# Reshaping a nanobody against a DUF3293 protein

The starting design is a 117-residue nanobody with no reliable modelled position on its target, a DUF3293 domain-containing protein from Burkholderiales.

Target sequence: MTAIDPALLKAYRASEYRVQAQPPFILRVGHASVPLASLHAQYGVVCSAYITACNPFGRQVDAALNVLHQRQLAAELNARGAVFFPGVGIDPSGSWLGEPSFLVLGLDEDQARTLGNQHEQNAVLCCDEKAVPRLVFLR

Starting nanobody: QVQLVESGGGLVQAGDSLRLSCAASGRTSIINALGWFRQAPGKERERVASILSDGSFTDYADSVKGRFTISRDNAKRTLYLQMNTLKPEDTAVYYCAAQDGRLLLYWGQGTQVTVSS

Structure prediction before any mutation:
Amino acid sequence: MTAIDPALLKAYRASEYRVQAQPPFILRVGHASVPLASLHAQYGVVCSAYITACNPFGRQVDAALNVLHQRQLAAELNARGAVFFPGVGIDPSGSWLGEPSFLVLGLDEDQARTLGNQHEQNAVLCCDEKAVPRLVFLR
Amino acid sequence: QVQLVESGGGLVQAGDSLRLSCAASGRTSIINALGWFRQAPGKERERVASILSDGSFTDYADSVKGRFTISRDNAKRTLYLQMNTLKPEDTAVYYCAAQDGRLLLYWGQGTQVTVSS
């Protein structure tokens, strides 16, 4: 696939990237997140990424396979010694109801691109030291 | 190839409760999330509630939070919406929807809920 559907692009930009931390919070593309900045400071990191292994390139897969894909990603993150939190991406406009994801602390853009490509994702969400999430397209 | 059939709609008075059901059939193993949407006359369809297939996460629109509860029975392949303390502004056609991947590909035909003052 050489281009991302404009409707999918709009959905990515409008989505709520929820993080199940204590307390939980929502990341939004282009909007600084005070809770994320606090989390960066707490763990001594300057960047983070929000990634999923679900639904590679929009392939239709059984729900059980998506669970397996997420377990594999979690195992990879554990092997790296990464700190990560469960998340769920939601499009309130109704493009999708929920997609299990992870917020990974200390994961820079190059590392996020590598993991996203490894898991056949169209995009990842990268957050810099200002805690402003940006969409990073892999295709 | 998933089919969704809603039931349980009707005419009720403000303050009443109603429970909607959505029966899923076909290849339901591909569904990773389900939800309820509603559309009032002249308005856009809006999400009411959603649930991940494994039950690990639920979410609600602000307008219904605290009054509506989404749940499912995996053994019966049935999604529920318990609607309490109904208000006239809840009047709408309610649709069950199922997500395959990142797409809401499967929709029911809808069930009418009418709340009179």

Every structure, gain, loss and tie here is a computational estimate, not a measurement. Numbering runs sequentially along each chain, without an antibody scheme, and residues belong to the nanobody unless assigned to the target. Each mutant is compared with its parent, the best design so far, and only improvements carry forward.

## Mutant 1

Problem: Gly101 and Arg102, in the CDR3 loop, have no dependable contacts. What does p.Gly101Lys/p.Arg102Pro do to binding?

Solution: Predicted binding is enhanced, and this becomes the parent. Lys101 hydrogen-bonds to the target's Gly58 backbone and meets its Gln60, while Pro102 rests against target Asn55 and Trp96. Replacing glycine and adding proline may together stiffen the loop.

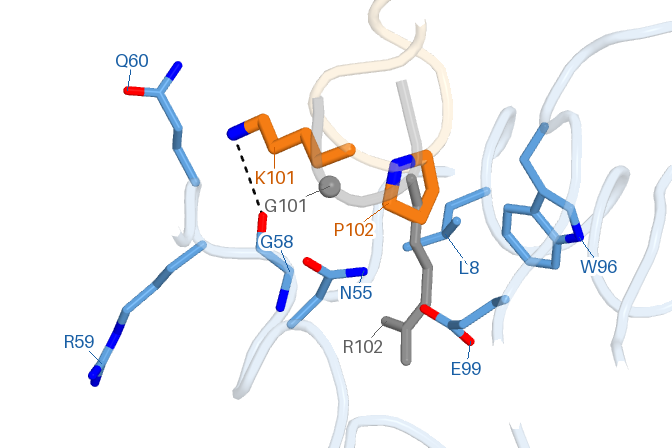
Substitutions p.Gly101Lys/p.Arg102Pro, old side chains gray and new ones orange, with target Asn55, Gly58, Gln60 and Trp96 in blue. Dashes in these pictures mark polar contacts in a single prediction; only those that persist from model to model count as bonds in the text.

## Mutant 2

Problem: CDR2's Phe57 lies against target Val88 and Ile90. CDR3's Leu103 touches target Ala7 and Leu8 and pairs backbones with target Ser95. After p.Phe57Trp/p.Leu103Val, how well does the nanobody bind?

Solution: Probably less well, as the prediction loses its clear placement. Resizing two hydrophobic contacts may upset the fit, but neither can be singled out.

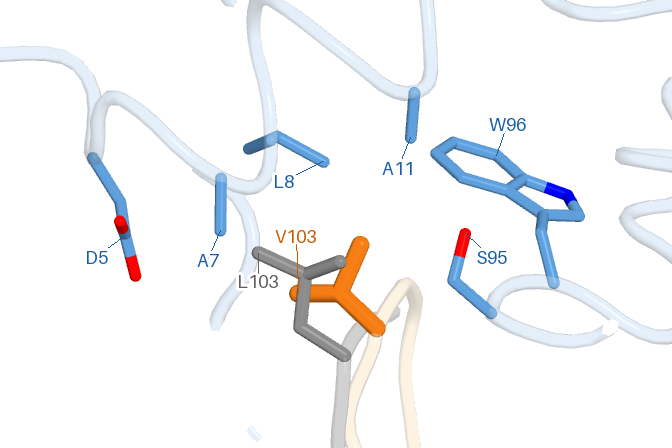
Substitution p.Leu103Val near target Ala7, Leu8 and Ser95.

## Mutant 3

Problem: CDR3's Asp100 leans on target Gln60. Does p.Asp100Val enhance affinity over the parent?

Solution: Yes, predicted affinity rises, and Val100 is kept. It only grazes target Asn55, Gln60 and Val61. Pro102 gains contact with target Gly58 as Lys101 loses its hydrogen bond there. These contacts do not readily explain the gain.

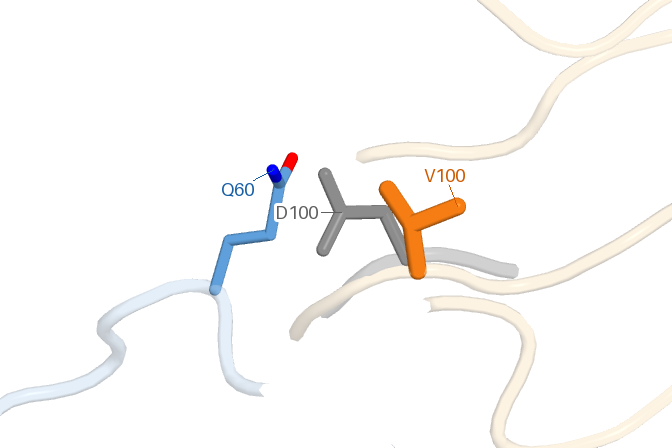
Substitution p.Asp100Val beside target Gln60.

## Mutant 4

Problem: In CDR1, Ile30 touches target Gln60, Asn32 hydrogen-bonds to target Val61 and Asn66, and Ala33 meets target Leu97. CDR2's Asp59 forms a salt bridge with target Arg18. Does p.Ile30Pro/p.Asn32Asp/p.Ala33Val/p.Asp59Gly disrupt association?

Solution: Yes, modelled association suffers severely, with no settled arrangement. Losing the salt bridge and an amide donor may contribute.

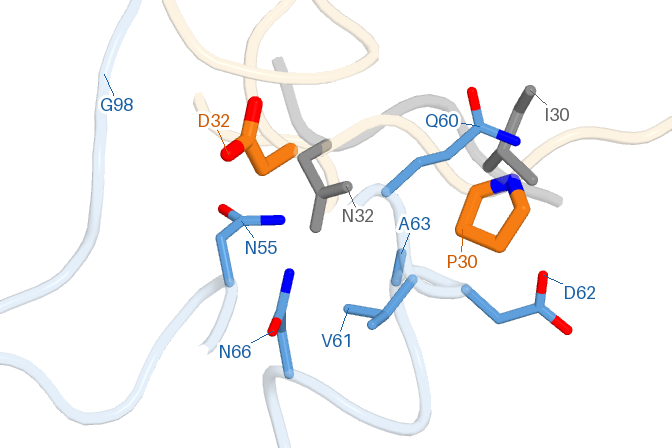
Substitutions p.Ile30Pro/p.Asn32Asp laid onto the parent's pose, near target Gln60, Val61 and Asn66.

## Mutant 5

Problem: Asn32 hydrogen-bonds to the target's Val61 backbone and Asn66, and touches its Ala63. Would p.Asn32Gln be a gain or a loss?

Solution: Neither, by prediction, so the parent stays. Gln32 makes the same contacts, suggesting room for a longer amide.

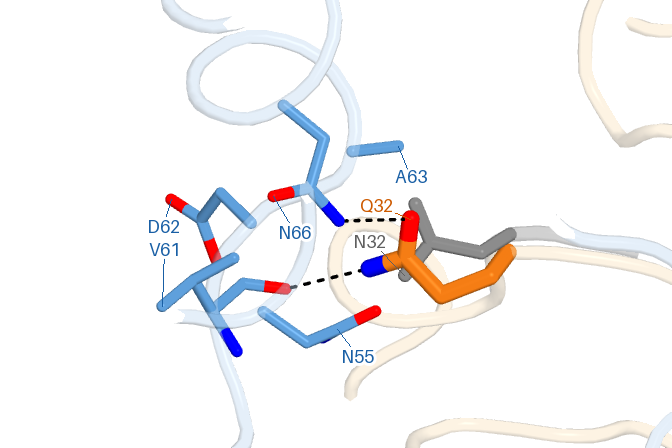
Substitution p.Asn32Gln among target Val61, Ala63 and Asn66.

## Mutant 6

Problem: Lys101 lies along target Arg59 and Gln60, and Leu103 against target Ala7, Leu8 and Ser95. What is the binding consequence of p.Lys101Gly/p.Leu103Lys?

Solution: Reduced predicted binding. Gly101 has no lasting contact, and Lys103 holds target Ser95 but leaves the helix bearing Ala7 and Leu8. Lost packing at either position could be responsible.

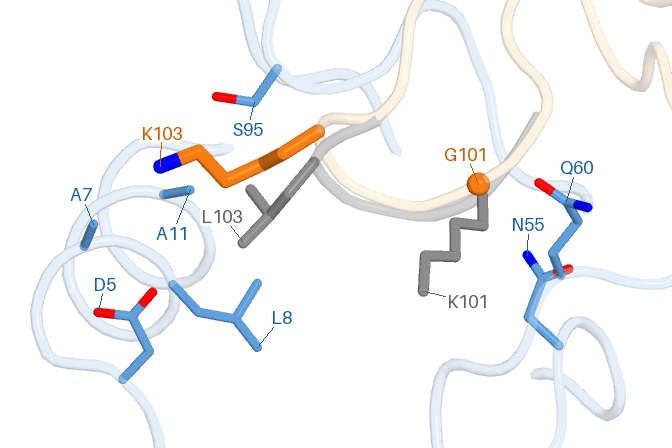
Substitutions p.Lys101Gly/p.Leu103Lys with target Ala7, Leu8, Gln60 and Ser95.

## Mutant 7

Problem: Asn32 bonds to target Val61 and Asn66, while CDR1's Leu34 skims target Leu97. How well does p.Asn32Asp/p.Leu34Val bind?

Solution: It is expected to bind less well. Val34 still skims target Leu97, but Asp32 loses the hydrogen bonds. Aspartate's side chain cannot donate to a backbone carbonyl, a plausible cause, though not isolated here.

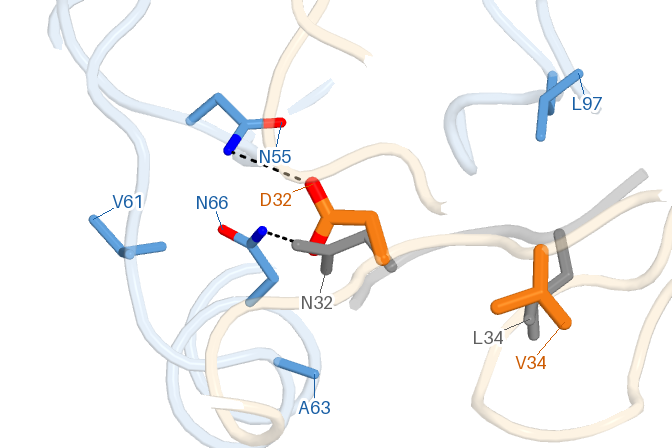
Substitutions p.Asn32Asp/p.Leu34Val with target Val61, Asn66 and Leu97.

## Mutant 8

Problem: Lys101 contacts target Arg59 and Gln60; Pro102 contacts target Asn55, Gly58 and Trp96. Does p.Lys101Thr/p.Pro102Tyr show enhanced affinity?

Solution: No, computed affinity is diminished. Yet Thr101 hydrogen-bonds to target Gly58, and Tyr102 reaches target Leu8 and bonds to target Glu99. Proline's rigidity or lysine's reach may matter more than these additions.

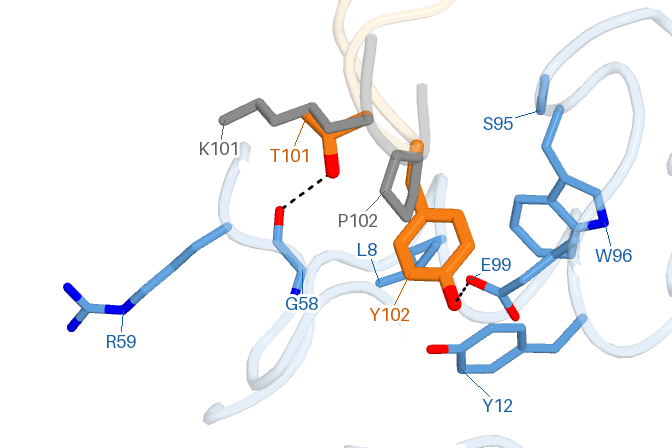
Substitutions p.Lys101Thr/p.Pro102Tyr with target Leu8, Gly58, Trp96 and Glu99.

## Mutant 9

Problem: CDR1's Ser29 pairs backbones with target Ala63, which CDR2's Ser53 brushes. Ala33 meets target Leu97, and CDR3's Leu104 grazes target Gln60. Does p.Ser29Val/p.Ala33Arg/p.Ser53Asp/p.Leu104Ala disrupt association?

Solution: Yes, predicted association is far weaker, and no convincing complex forms. Arginine may be too bulky and charged beside target Leu97, though any of the substitutions could contribute.

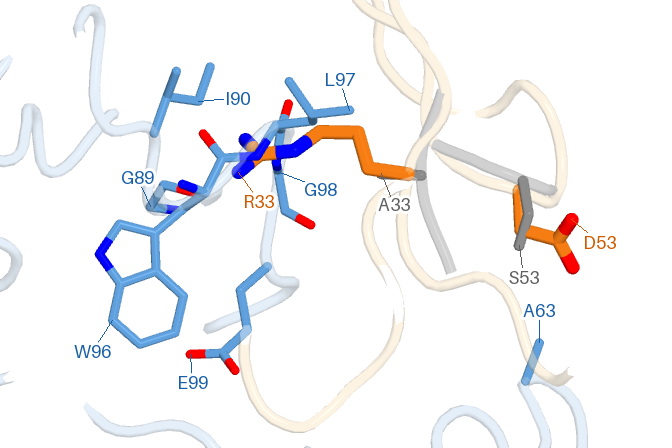
Substitutions p.Ala33Arg/p.Ser53Asp laid onto the parent's pose, near target Ala63 and Leu97.

## Mutant 10

Problem: CDR1's Ile31 and Leu34 lightly touch target Ala63 and Leu97, respectively. Phe57 covers target Gln20, Val88 and Ile90, and Asp59 pairs with target Arg18. Is p.Ile31Leu/p.Leu34Asn/p.Phe57Val/p.Asp59Leu a gain or a loss?

Solution: A large predicted loss, with uncertain placement. Removing both ring and salt bridge may loosen the hold on the target's strands.

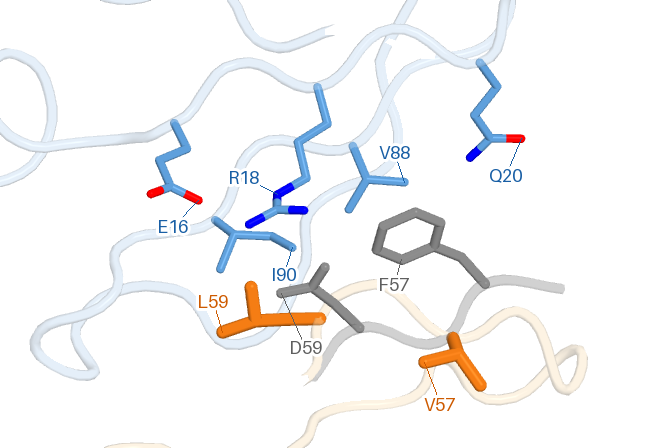
Substitutions p.Phe57Val/p.Asp59Leu laid onto the parent's pose, near target Arg18, Val88 and Ile90.

## Mutant 11

Problem: Ser29 bonds to target Ala63, and CDR2's Leu52 sits on target Gly98 and Pro100. Leu104 grazes target Gln60, and Leu105 meets target Leu97. How does p.Ser29Ala/p.Leu52Tyr/p.Leu104Met/p.Leu105Pro affect binding?

Solution: Computed binding falls sharply, leaving no trustworthy pose. Tyrosine could crowd the interface, or proline could distort CDR3.

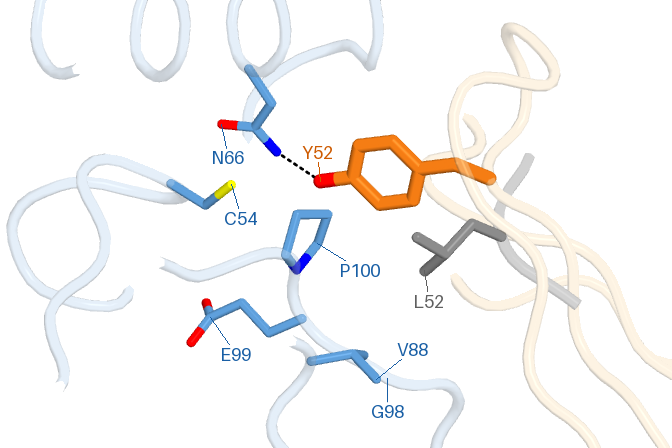
Substitution p.Leu52Tyr near target Gly98 and Pro100.

## Mutant 12

Problem: Ser29 shares a backbone hydrogen bond with target Ala63, which Ser53 just reaches. After p.Ser29Tyr/p.Ser53Met, how well does the nanobody bind?

Solution: Much less well, by prediction, and without a definite position. One or both sites may lack room for larger side chains.

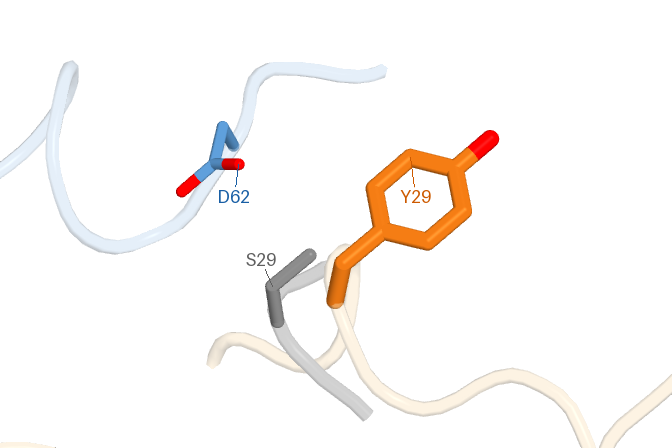
Substitution p.Ser29Tyr beside target Asp62.

## Mutant 13

Problem: CDR2's Ser50 hydrogen-bonds to the target's Leu97 backbone, and Lys101 flanks target Arg59 and Gln60. Does p.Ser50Ala/p.Lys101Arg enhance affinity?

Solution: No, predicted affinity is comparable, and the parent stays. Arg101 keeps lysine's contacts. Ala50 loses the bond, but framework Arg47 forms one to the same backbone, perhaps compensating.

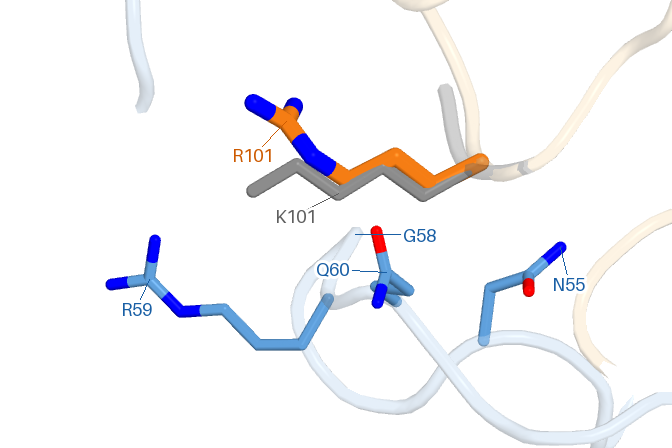
Substitution p.Lys101Arg beside target Arg59 and Gln60.

## Mutant 14

Problem: Phe57 rests on target Gln20, Val88 and Ile90. Does p.Phe57Trp alone disrupt association?

Solution: No, modelled association is about the same, so the parent remains. Trp57 trades target Ile90 for target Arg18 and Gly87. This surface apparently accepts either ring.

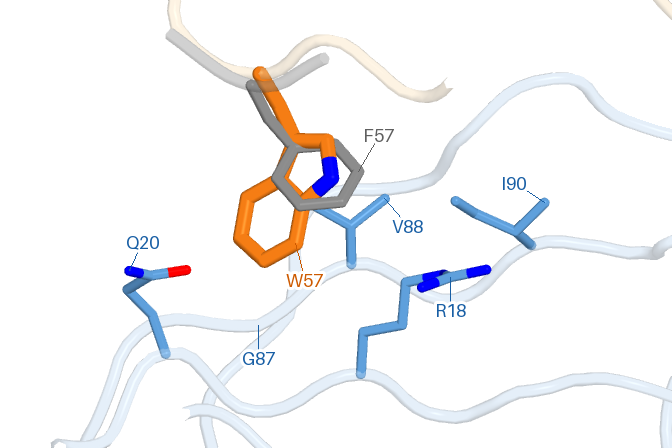
Substitution p.Phe57Trp with target Arg18, Gln20, Gly87, Val88 and Ile90.

## Mutant 15

Problem: Asn32 bonds to target Val61 and Asn66, while CDR2's Asp54 has no consistent partner. Would p.Asn32Gln/p.Asp54Leu be a gain or a loss?

Solution: A predicted gain, and both carry forward. Gln32 preserves the bonds, and Leu54 settles against the target's helical Ala63 and Val67. Since p.Asn32Gln alone is neutral, this new hydrophobic contact probably supplies the benefit.

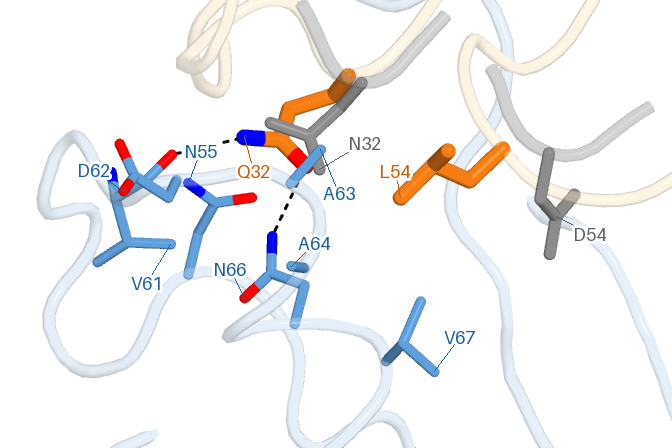
Substitutions p.Asn32Gln/p.Asp54Leu with target Val61, Ala63, Asn66 and Val67.

## Mutant 16

Problem: Phe57 covers target Val88 and Ile90, Val100 and Leu104 brush target Gln60, and Leu105 meets target Leu97. What does p.Phe57Trp/p.Val100Asp/p.Leu104Asn/p.Leu105Ile do to binding?

Solution: Predicted binding is enhanced, giving a new parent. Trp57 and Ile105 retain their predecessors' contacts, while Asn104 has no stable partner. The restored Asp100 hydrogen-bonds to target Gln60 and, through its own backbone, target Asn55. Arg27 and Gln99 gain bonds to target Gln60 and Ser95, respectively. This network may explain why aspartate now suits a site where valine earlier wins, but no single substitution earns the credit.

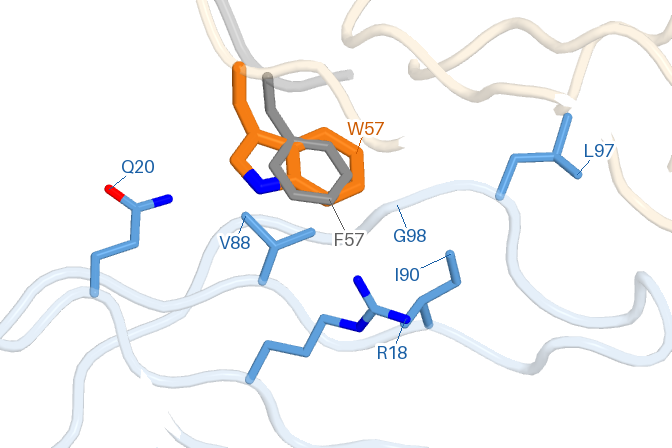
Substitution p.Phe57Trp near target Val88 and Ile90.

## Mutant 17

Problem: Ile30 touches target Gln60, and CDR3's Gln99 hydrogen-bonds to the target's Ser95 and Leu97 backbones. How well does p.Ile30Phe/p.Gln99Trp bind?

Solution: It is expected to bind far less well. Both rings spread across more of the target, but position 99 loses its bond to target Leu97, and Arg27 its bond to target Gln60. Added bulk probably cannot replace those polar contacts.

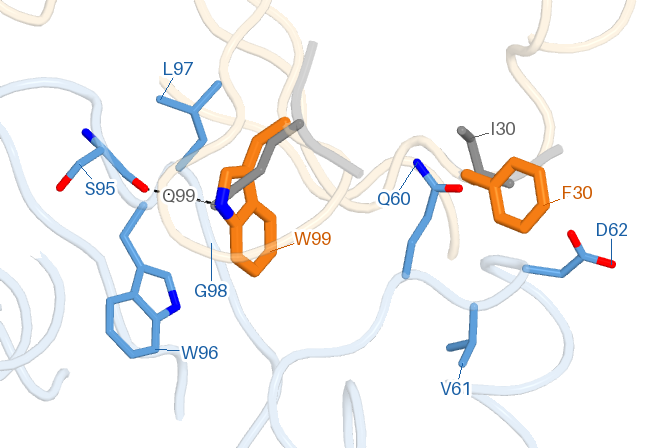
Substitutions p.Ile30Phe/p.Gln99Trp with target Gln60, Ser95 and Leu97.

## Mutant 18

Problem: Leu103 contacts target Ala7 and Leu8 and pairs backbones with target Ser95. Does p.Leu103Val enhance affinity?

Solution: No, computed affinity is comparable, and Leu103 stays. Val103 keeps these contacts, so a smaller hydrophobe seems sufficient. Trp57 and Val103 together fare worse in mutant 2, suggesting that the surrounding sequence matters.

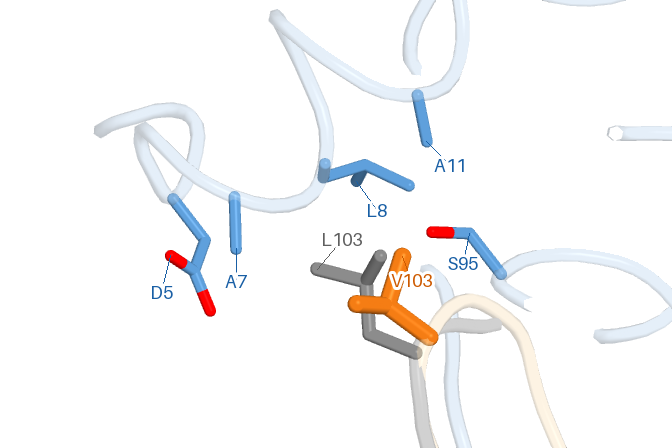
Substitution p.Leu103Val with target Ala7, Leu8 and Ser95.

## What the predictions favor

The best design is mutant 16, predicted to bind far better than the start, with moderate confidence in its interface. It carries p.Asn32Gln/p.Asp54Leu/p.Phe57Trp/p.Gly101Lys/p.Arg102Pro/p.Leu104Asn/p.Leu105Ile.

Final sequence: QVQLVESGGGLVQAGDSLRLSCAASGRTSIIQALGWFRQAPGKERERVASILSLGSWTDYADSVKGRFTISRDNAKRTLYLQMNTLKPEDTAVYYCAAQDKPLNIYWGQGTQVTVSS

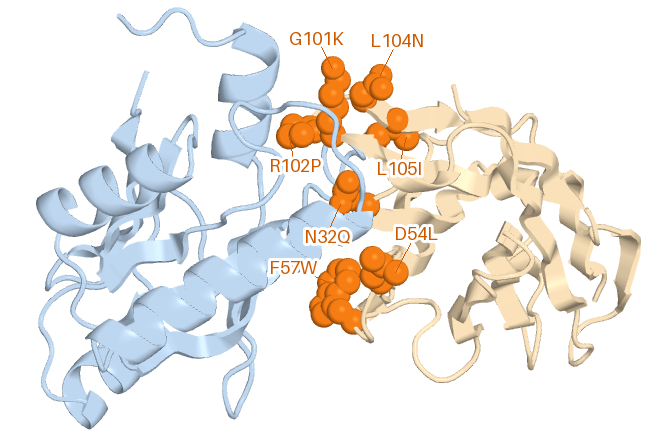
The final complex, target pale blue and nanobody pale orange, with side chains that differ from the start as orange spheres.

In CDR3, the predictions favor Gln99 bonding to the target's backbone, lysine or arginine at 101 along target Arg59 and Gln60, Pro102 against target Trp96, and leucine or valine at 103 facing target Ala7 and Leu8. The preference at 100 appears to depend on context.

In CDR1, they favor an amide at 32 for target Val61 and Asn66. In CDR2, they favor Leu54 against target Ala63 and Val67, an aromatic ring at 57 over target Val88, and Asp59 opposite target Arg18.

They discourage aspartate at 32, lysine at 103, proline at 105, and extra bulk at 29, 30, 33, 52, 53 or 99, although each warning comes from combined substitutions. Overall, they favor adding hydrophobic contact from an idle position while preserving hydrogen bonds to the target's loops.